# Mutating a minibinder against a DUF86 domain-containing protein

The target was a DUF86 domain-containing protein from Methanospirillum, possibly a single domain of it. Its binding site comprised two helical stretches and the loop between them.

Target sequence: MRDWILFVEDIFHACGDIESYVKDLTYESFLDDKRTRDATVHNLLIIGESVKHIPSDILDSYPDIEWRKIAGLRDIIAHSYFNIKPSILWNIIVSKIHPLKNVAESILSEQAEEA

Starting minibinder, 88 residues: MSFREMALELADLIIVAYSNEDLDEALDAQVRGHELIMRILRRAGEEDREEAERAAREIKRLIKAFERGEISPEEVREALDRLGEELE

The predicted pose of the binder on its target:
């Protein structure tokens, strides 16, 4: 098994965790739920760090995902120069997480068939 | 790119990060702004570590002030123009 596949698994599971945390929330309830926001940020850190370990030729096979922006998200959160507004965080959740999860699943399925 | 050019580009990215209605463009500006901050501070720190630390604190102060609506886009540009000139 290639070592970088474990990072794709981390992305898949972190996306699933975010979806689970927010599945019954609206934006308004998300604003009032600091615990869920913190858990979401934690999983976004995992996702952003994990992307940095995936070979570029794999990432280039999925050009609809903005991999550089995802990797940069970890740095923004970790260094705290910019505050990520809850509206931006929510937009990531509702528009970006499910497509990313699907891509991670596709990569894992492709690698399982090749192995 | 000079420090002044980088600082003025950073000012524009800060403004987009907190003024743009397009949340994807706002996030992109934050990503690019962070990368530019690291470039500025790394280069400044190679010559004068105390100056780089002072610049880091000022940049953080400006971003927070702009986010809170305490300063205008023109004030952000002016402050970063001065910062860039001081780092030259």
């Amino acid at each position: 098994m290639r070592d970088w596949i474990l990072f794709v698994e981390d992305i898949f599971h972190a996306c699933g965790d975010i979806e689970s945390y927010v599945k019954d929330l609206t934006y308004e309830s998300f604003l009032d739920d600091k615990r869920t926001r913190d858990a979401t940020v934690h999983n976004l850190l995992i996702i952003g760090e994990s992307v940095k370990h995936i070979p570029s030729d794999i990432l280039d096979s999925y050009p609809d995902i903005e991999w550089r922006k995802i990797a940069g998200l970890r740095d923004i959160i970790a260094h705290s120069y910019f505050n990520i507004k809850p509206s931006i965080l929510w937009n990531i959740i509702v528009s970006k997480i499910h497509p990313l999860k699907n891509v991670a699943e596709s990569i894992l399925s492709e690698q399982a068939e090749e192995a | 790119m000079s420090f002044r050019e980088m600082a003025l580009e950073l000012a524009d990215l800060i403004i987009v990060a907190y003024s743009n209605e397009d949340l994807d463009e706002a996030l992109d500006a934050q990503v690019r702004g962070h990368e530019l901050i690291m470039r500025i501070l790394r280069r400044a720190g190679e010559e004068d570590r105390e100056e780089a630390e002072r610049a880091a604190r000022e940049i953080k102060r400006l971003i927070k002030a702009f986010e809170r609506g305490e300063i205008s886009p023109e004030e952000v540009r002016e402050a970063l123009d001065r910062l860039g000139e001081e780092l030259e």

The binder's second helix lay against the target's helices, while its first three helices surrounded target loop residues Y81 and F82. Each round mutated the working design, meaning the best design so far. All structures and outcomes were computed predictions, untested by experiment.

## Round 1: E to M at position 35

Binder E35, in helix 2, formed a salt bridge with target R68. The mutation reduced predicted target engagement and was dropped. Methionine only grazed R68, suggesting that the charge pair was useful.

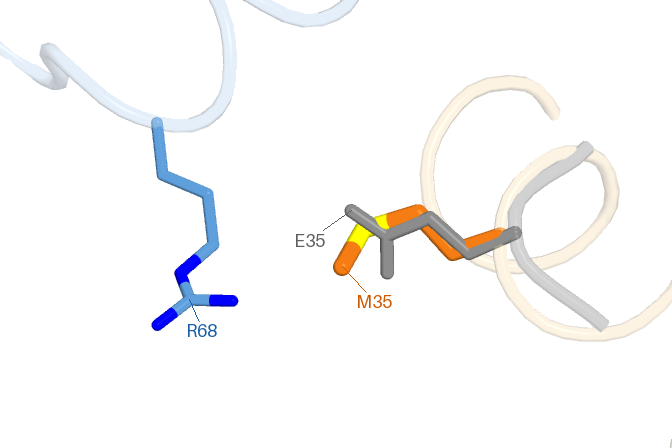
E to M at position 35 is shown near target R68, with the old side chain gray, the new one orange and the target blue. Only one of the repeated predictions is pictured each time, with dashes for its possible hydrogen bonds; some don't hold up in repeat predictions, and the text doesn't count them.

## Round 2: Y to H at position 18

Binder Y18, in helix 1, rested against target F82 and K85 and hydrogen-bonded to the N83 backbone. With histidine, the target was predicted to be held about equally tightly, so tyrosine stayed. Histidine traded those contacts for a backbone hydrogen bond with target K85, to which binder N20 also bonded, perhaps compensating.

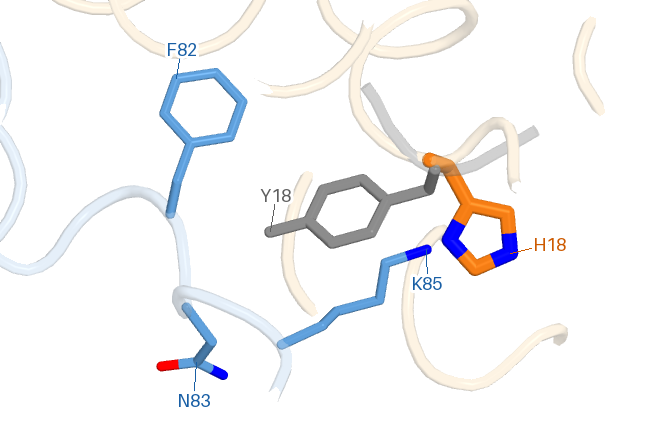
Y to H at position 18 is shown with target F82, N83 and K85.

## Round 3: E to Y at position 67

Binder E67, in helix 3, touched and hydrogen-bonded to target N83. Predicted affinity for the variant stayed about the same, and glutamate remained. Tyrosine lay against target N83 and K85, so added packing may have offset lost hydrogen bonding.

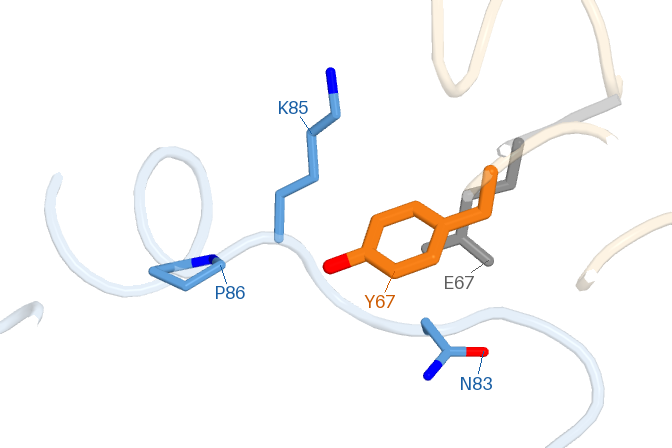
E to Y at position 67 is shown with target N83, K85 and P86.

## Round 4: D to S at position 24

Binder D24, in helix 2, made a salt bridge with target K96, a hydrogen bond with N91 and a backbone hydrogen bond with K69. Carrying serine, the binder formed a weaker predicted interaction, and the mutation was discarded. Serine bonded only to K69, probably lacking the charge and reach for the other partners.

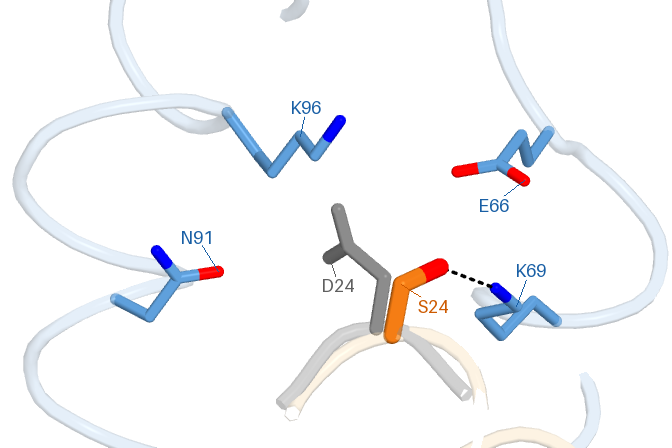
D to S at position 24 is shown with target E66, K69, N91 and K96.

## Round 5: A to E at position 17

Binder A17, in helix 1, sat against target F82. As a result of the mutation, predicted affinity decreased sharply, so alanine stayed. Glutamate merely brushed target K85 and I88, and binder positions 17 and 18 both lost contact with F82. A long, charged side chain probably fitted poorly beside that ring.

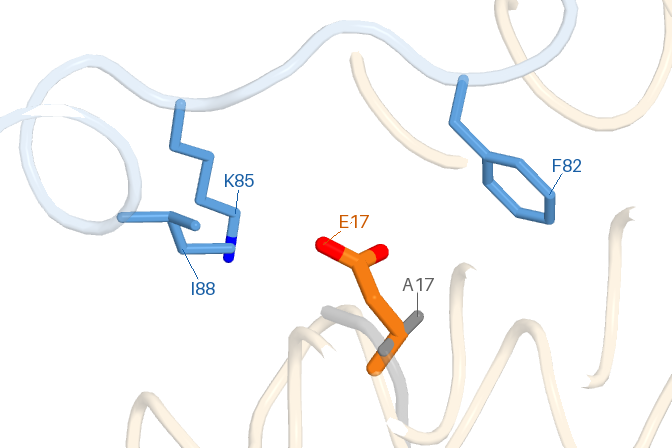
A to E at position 17 is shown with target F82, K85 and I88.

## Round 6: I to W at position 63

Binder I63, in helix 3, contacted target Y81 and F82. Tryptophan greatly reduced modelled engagement and was rejected. It still touched F82, but binder I14, A17 and Y18 no longer did. Its bulk may have displaced helix 1 from the ring, outweighing new packing by helix 2.

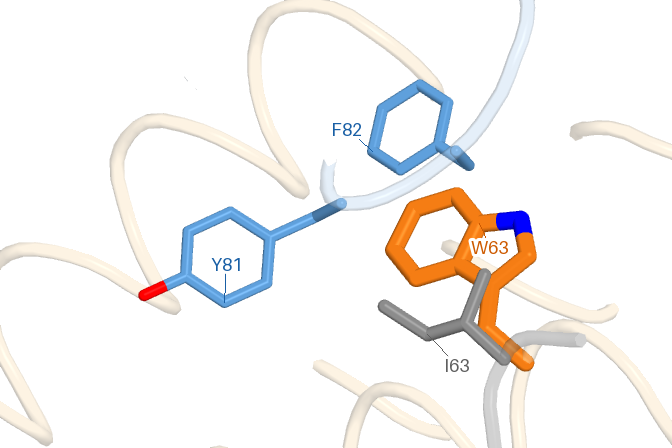
I to W at position 63 is shown with target Y81 and F82.

## Round 7: G to E at position 33

Binder G33, in helix 2, made marginal contact with target F82. With glutamate, the target was expected to be held far more weakly, so glycine remained. No reliable bound arrangement emerged, leaving no contacts to inspect; crowding and charge burial near F82 were plausible causes.

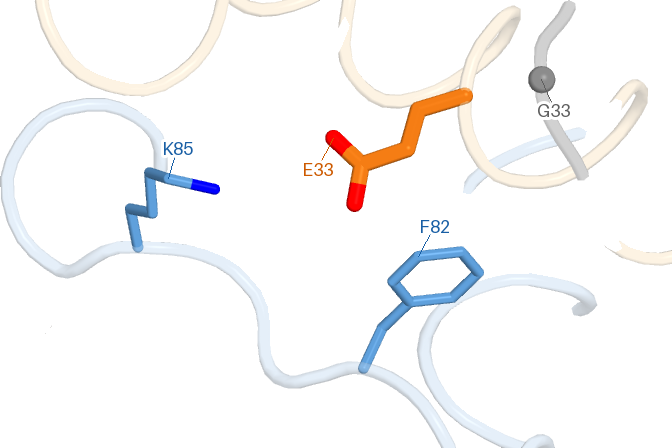
G to E at position 33 is shown with target F82 and K85.

## Round 8: D to E at position 24 and I to V at position 63

Binder D24 engaged target K69, N91 and K96, while binder I63 met target Y81 and F82. Predicted affinity stayed roughly level, and neither mutation was kept. Glutamate preserved the N91 and K96 links and formed a salt bridge with K69, but approached the like-charged target E66. Valine retained only F82. Conserving each position's chemistry apparently sufficed, although opposing effects could have cancelled.

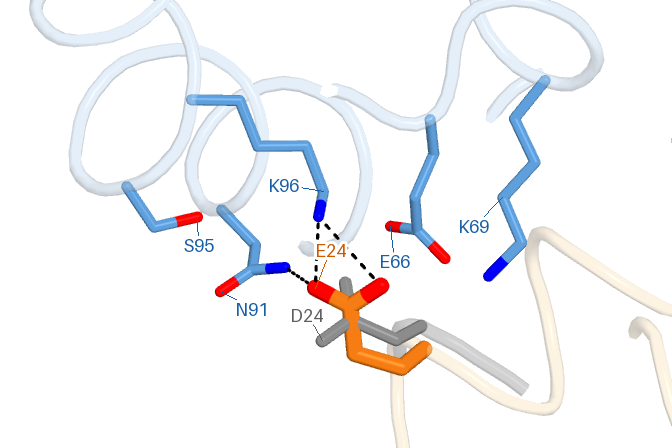
D to E at position 24 is shown with target E66, K69, N91 and K96.

## Round 9: D to P at position 24 and L to I at position 27

Binder D24 supplied polar links to target K69, N91 and K96, and binder L27, a turn along helix 2, nestled among target K69, L73, I88 and I92. Carrying both mutations, the binder formed a far weaker predicted interaction, and both were dropped. The complex could not be modelled reliably. Proline removed a charge and isoleucine branched nearer the backbone, so either could have been responsible.

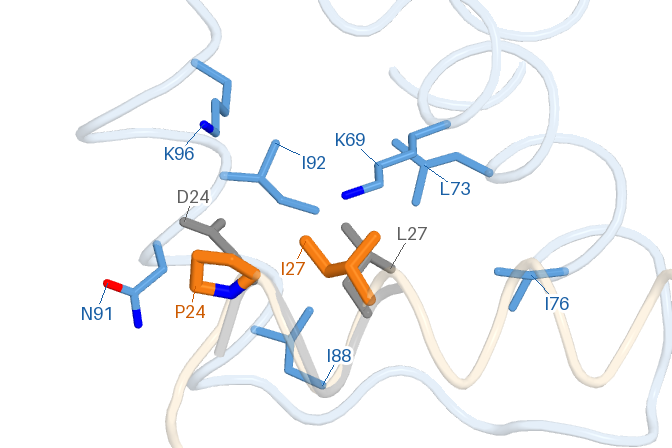
D to P at position 24 and L to I at position 27 are shown with target K69, L73, I88, N91, I92 and K96.

## Round 10: V to A at position 31

Binder V31, in helix 2, covered target K69, G72 and I76. With the mutation, predicted affinity fell steeply, so valine stayed. The binder found no dependable placement. Alanine was perhaps too small to fill the hollow over G72, which has no side chain.

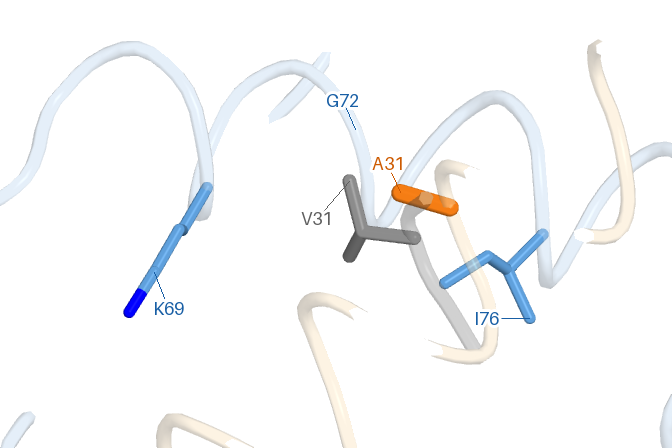
V to A at position 31 is shown with target K69, G72 and I76.

## Round 11: A to S at position 56

Binder A56, in helix 3, scarcely reached target Y81. Serine left predicted engagement comparable to that of the working design and was not adopted. It hydrogen-bonded to Y81, a gain that may only have repaid the cost of stripping water from its hydroxyl.

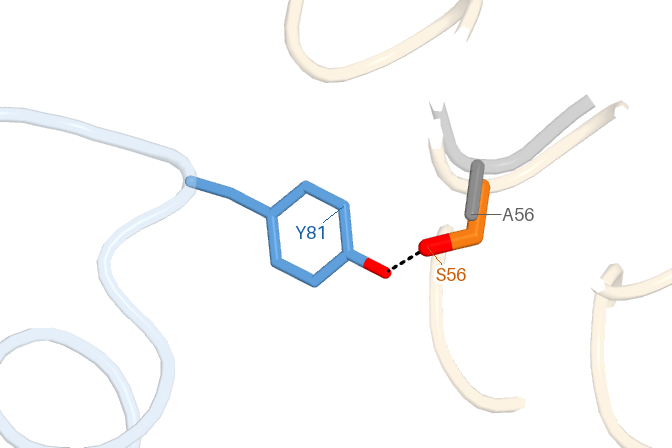
A to S at position 56 is shown with target Y81.

## Round 12: Y to W at position 18 and A to P at position 56

Binder Y18 contacted target F82, N83 and K85, and binder A56 bordered target Y81. With both mutations, the target was predicted to be held more weakly, so neither was retained. Tryptophan engaged only K85, and proline hardly touched Y81. Since histidine had lost the F82 and N83 contacts without evident cost, tryptophan's bulk or proline's strain on helix 3 seemed likelier causes.

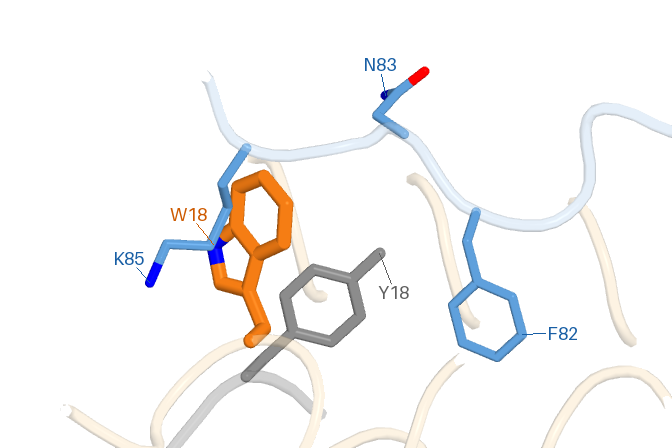
Y to W at position 18 is shown with target F82, N83 and K85.

## Round 13: I to R at position 37 and I to V at position 59

Binder I37, in helix 2, pressed against target Y81 and F82, and binder I59, in helix 3, against Y81. Predicted affinity went down sharply, and both isoleucines stayed. No trustworthy complex emerged. Placing arginine's charge against the rings was a plausible cause, but the shorter valine could have contributed.

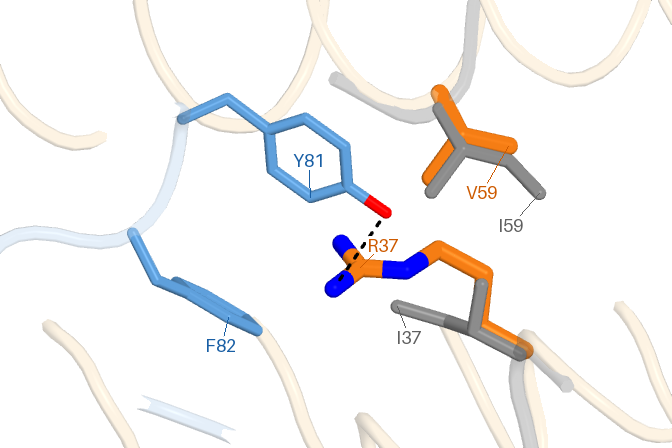
I to R at position 37 and I to V at position 59 are shown with target Y81 and F82.

## Round 14: H to Q at position 34

Binder H34, in helix 2, lay against target D75 and H79. Carrying glutamine, the binder formed a stronger predicted interaction and became the working design. Glutamine kept those partners and added target I76. Binder K60 gained a hydrogen bond to the target H79 backbone, while binder M38 left target Y81. A flexible amide may have fitted the target helix better than a rigid ring.

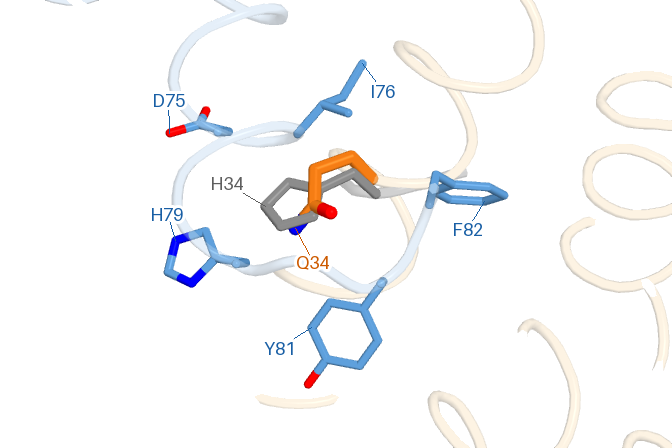
H to Q at position 34 is shown with target D75, I76 and H79.

## Round 15: L to P at position 23 and L to W at position 27

Binder L23, early in helix 2, touched target S87, I88 and N91, while binder L27 now touched target I88 and I92. As a result of the mutations, predicted affinity increased, and both were carried forward. Proline retained I88 and N91, and tryptophan spread across target K69, I70, L73, I88, I92 and K96. Binder A26 also reached I88. The large ring probably filled the space between the target helices, and helices often accept proline near their start, but neither mutation was tested alone.

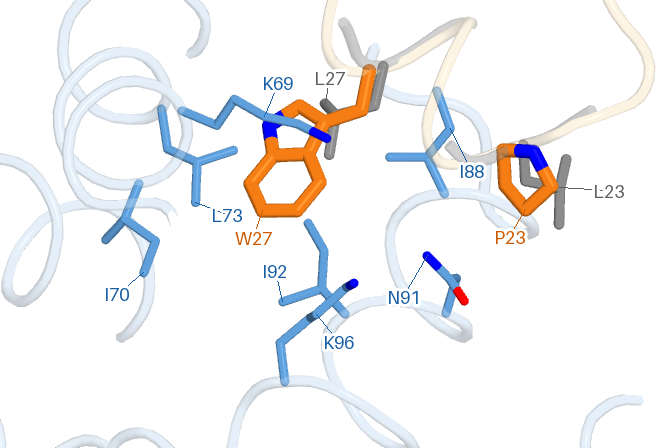
L to P at position 23 and L to W at position 27 are shown with target K69, I70, L73, I88, N91, I92 and K96.

## Round 16: I to R at position 14 and L to F at position 41

Binder I14, in helix 1, rested on target F82, while binder L41, in helix 2, skimmed target Y81. The pair greatly reduced predicted engagement and was discarded. Arginine still met F82 and phenylalanine settled against Y81, but binder A17 and Y18 lost F82. Disturbed packing around that ring, from either mutation, was a likely explanation.

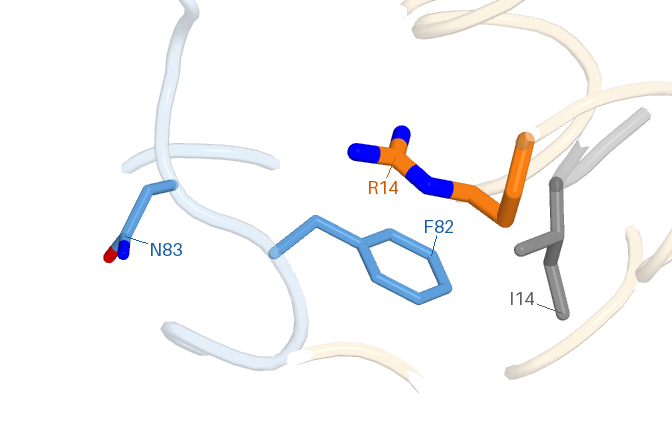
I to R at position 14 is shown with target F82 and N83.

## Round 17: Q to M at position 30

Binder Q30, in helix 2, touched target F82 and hydrogen-bonded to the N83 backbone. With methionine, the target was predicted to be held more tightly, and the mutation joined the working design. Methionine gave up the hydrogen bond but contacted target F82, I84 and I88, a hydrophobic cluster that probably suited it better than an amide.

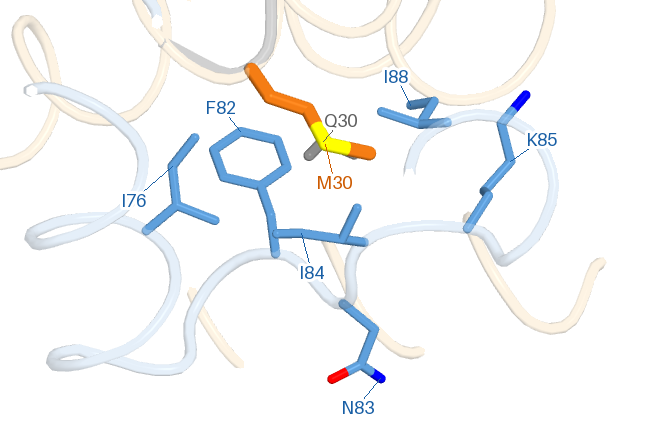
Q to M at position 30 is shown with target F82, N83, I84 and I88.

## Round 18: W to Y at position 27 and P to A at position 73

Binder W27 spanned the target helices and hydrogen-bonded to the target K69 backbone; binder P73, in helix 4, had no lasting target contact. Predicted affinity went down, and neither mutation was kept. Tyrosine preserved the hydrogen bond but lost target I70, while alanine gained no stable contact. The smaller ring probably filled the site less well, though an effect of alanine on the fold remained possible.

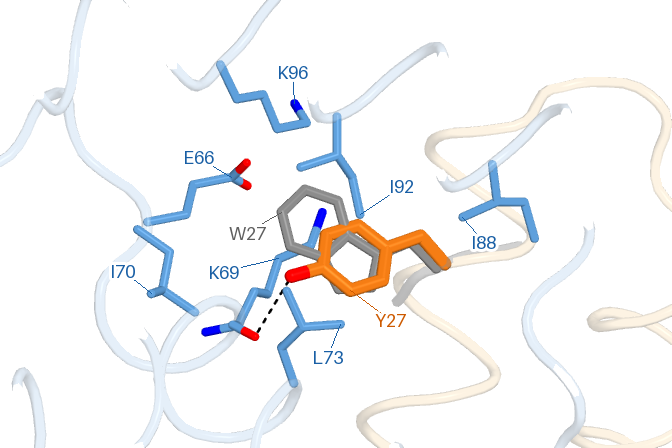
W to Y at position 27 is shown with target K69, I70, L73, I88, I92 and K96.

## The final design and what the target wants

The best design combined L to P at position 23, L to W at position 27, Q to M at position 30 and H to Q at position 34. Its interface was confidently modelled, and its predicted binding far exceeded that of the start.

Final sequence: MSFREMALELADLIIVAYSNEDPDEAWDAMVRGQELIMRILRRAGEEDREEAERAAREIKRLIKAFERGEISPEEVREALDRLGEELE

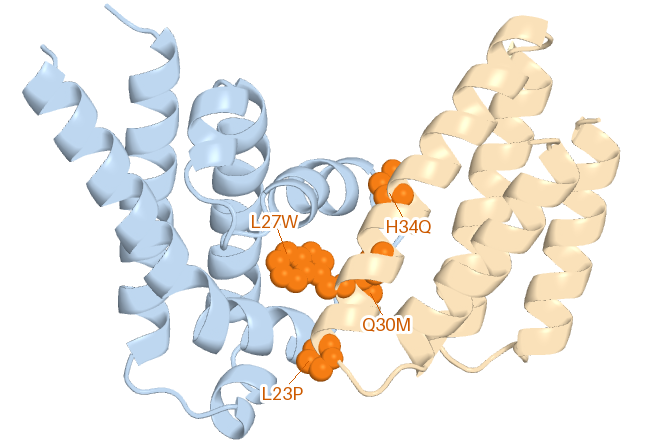
The final complex is shown with the target pale blue, the binder pale orange and the mutated side chains as orange spheres.

Along the target helices, the predictions favored a large aromatic at binder position 27 (tested with proline at 23), a flexible hydrophobic residue at 30, valine over alanine at 31 and glutamine at 34. They also favored acidic residues at 24 and 35, facing target K96 and R68 respectively.

Around target Y81 and F82, they favored keeping a snug nonpolar pocket, with aliphatic residues at binder positions 14, 37, 59 and 63 and very small ones at 17 and 33, although 14, 37 and 59 were mutated only in pairs. Single mutations at 18, 56 and 67 were tolerated without gain. Above all, the predictions argued against introducing charge or excess bulk into the F82 pocket and against thinning the packing along helix 2.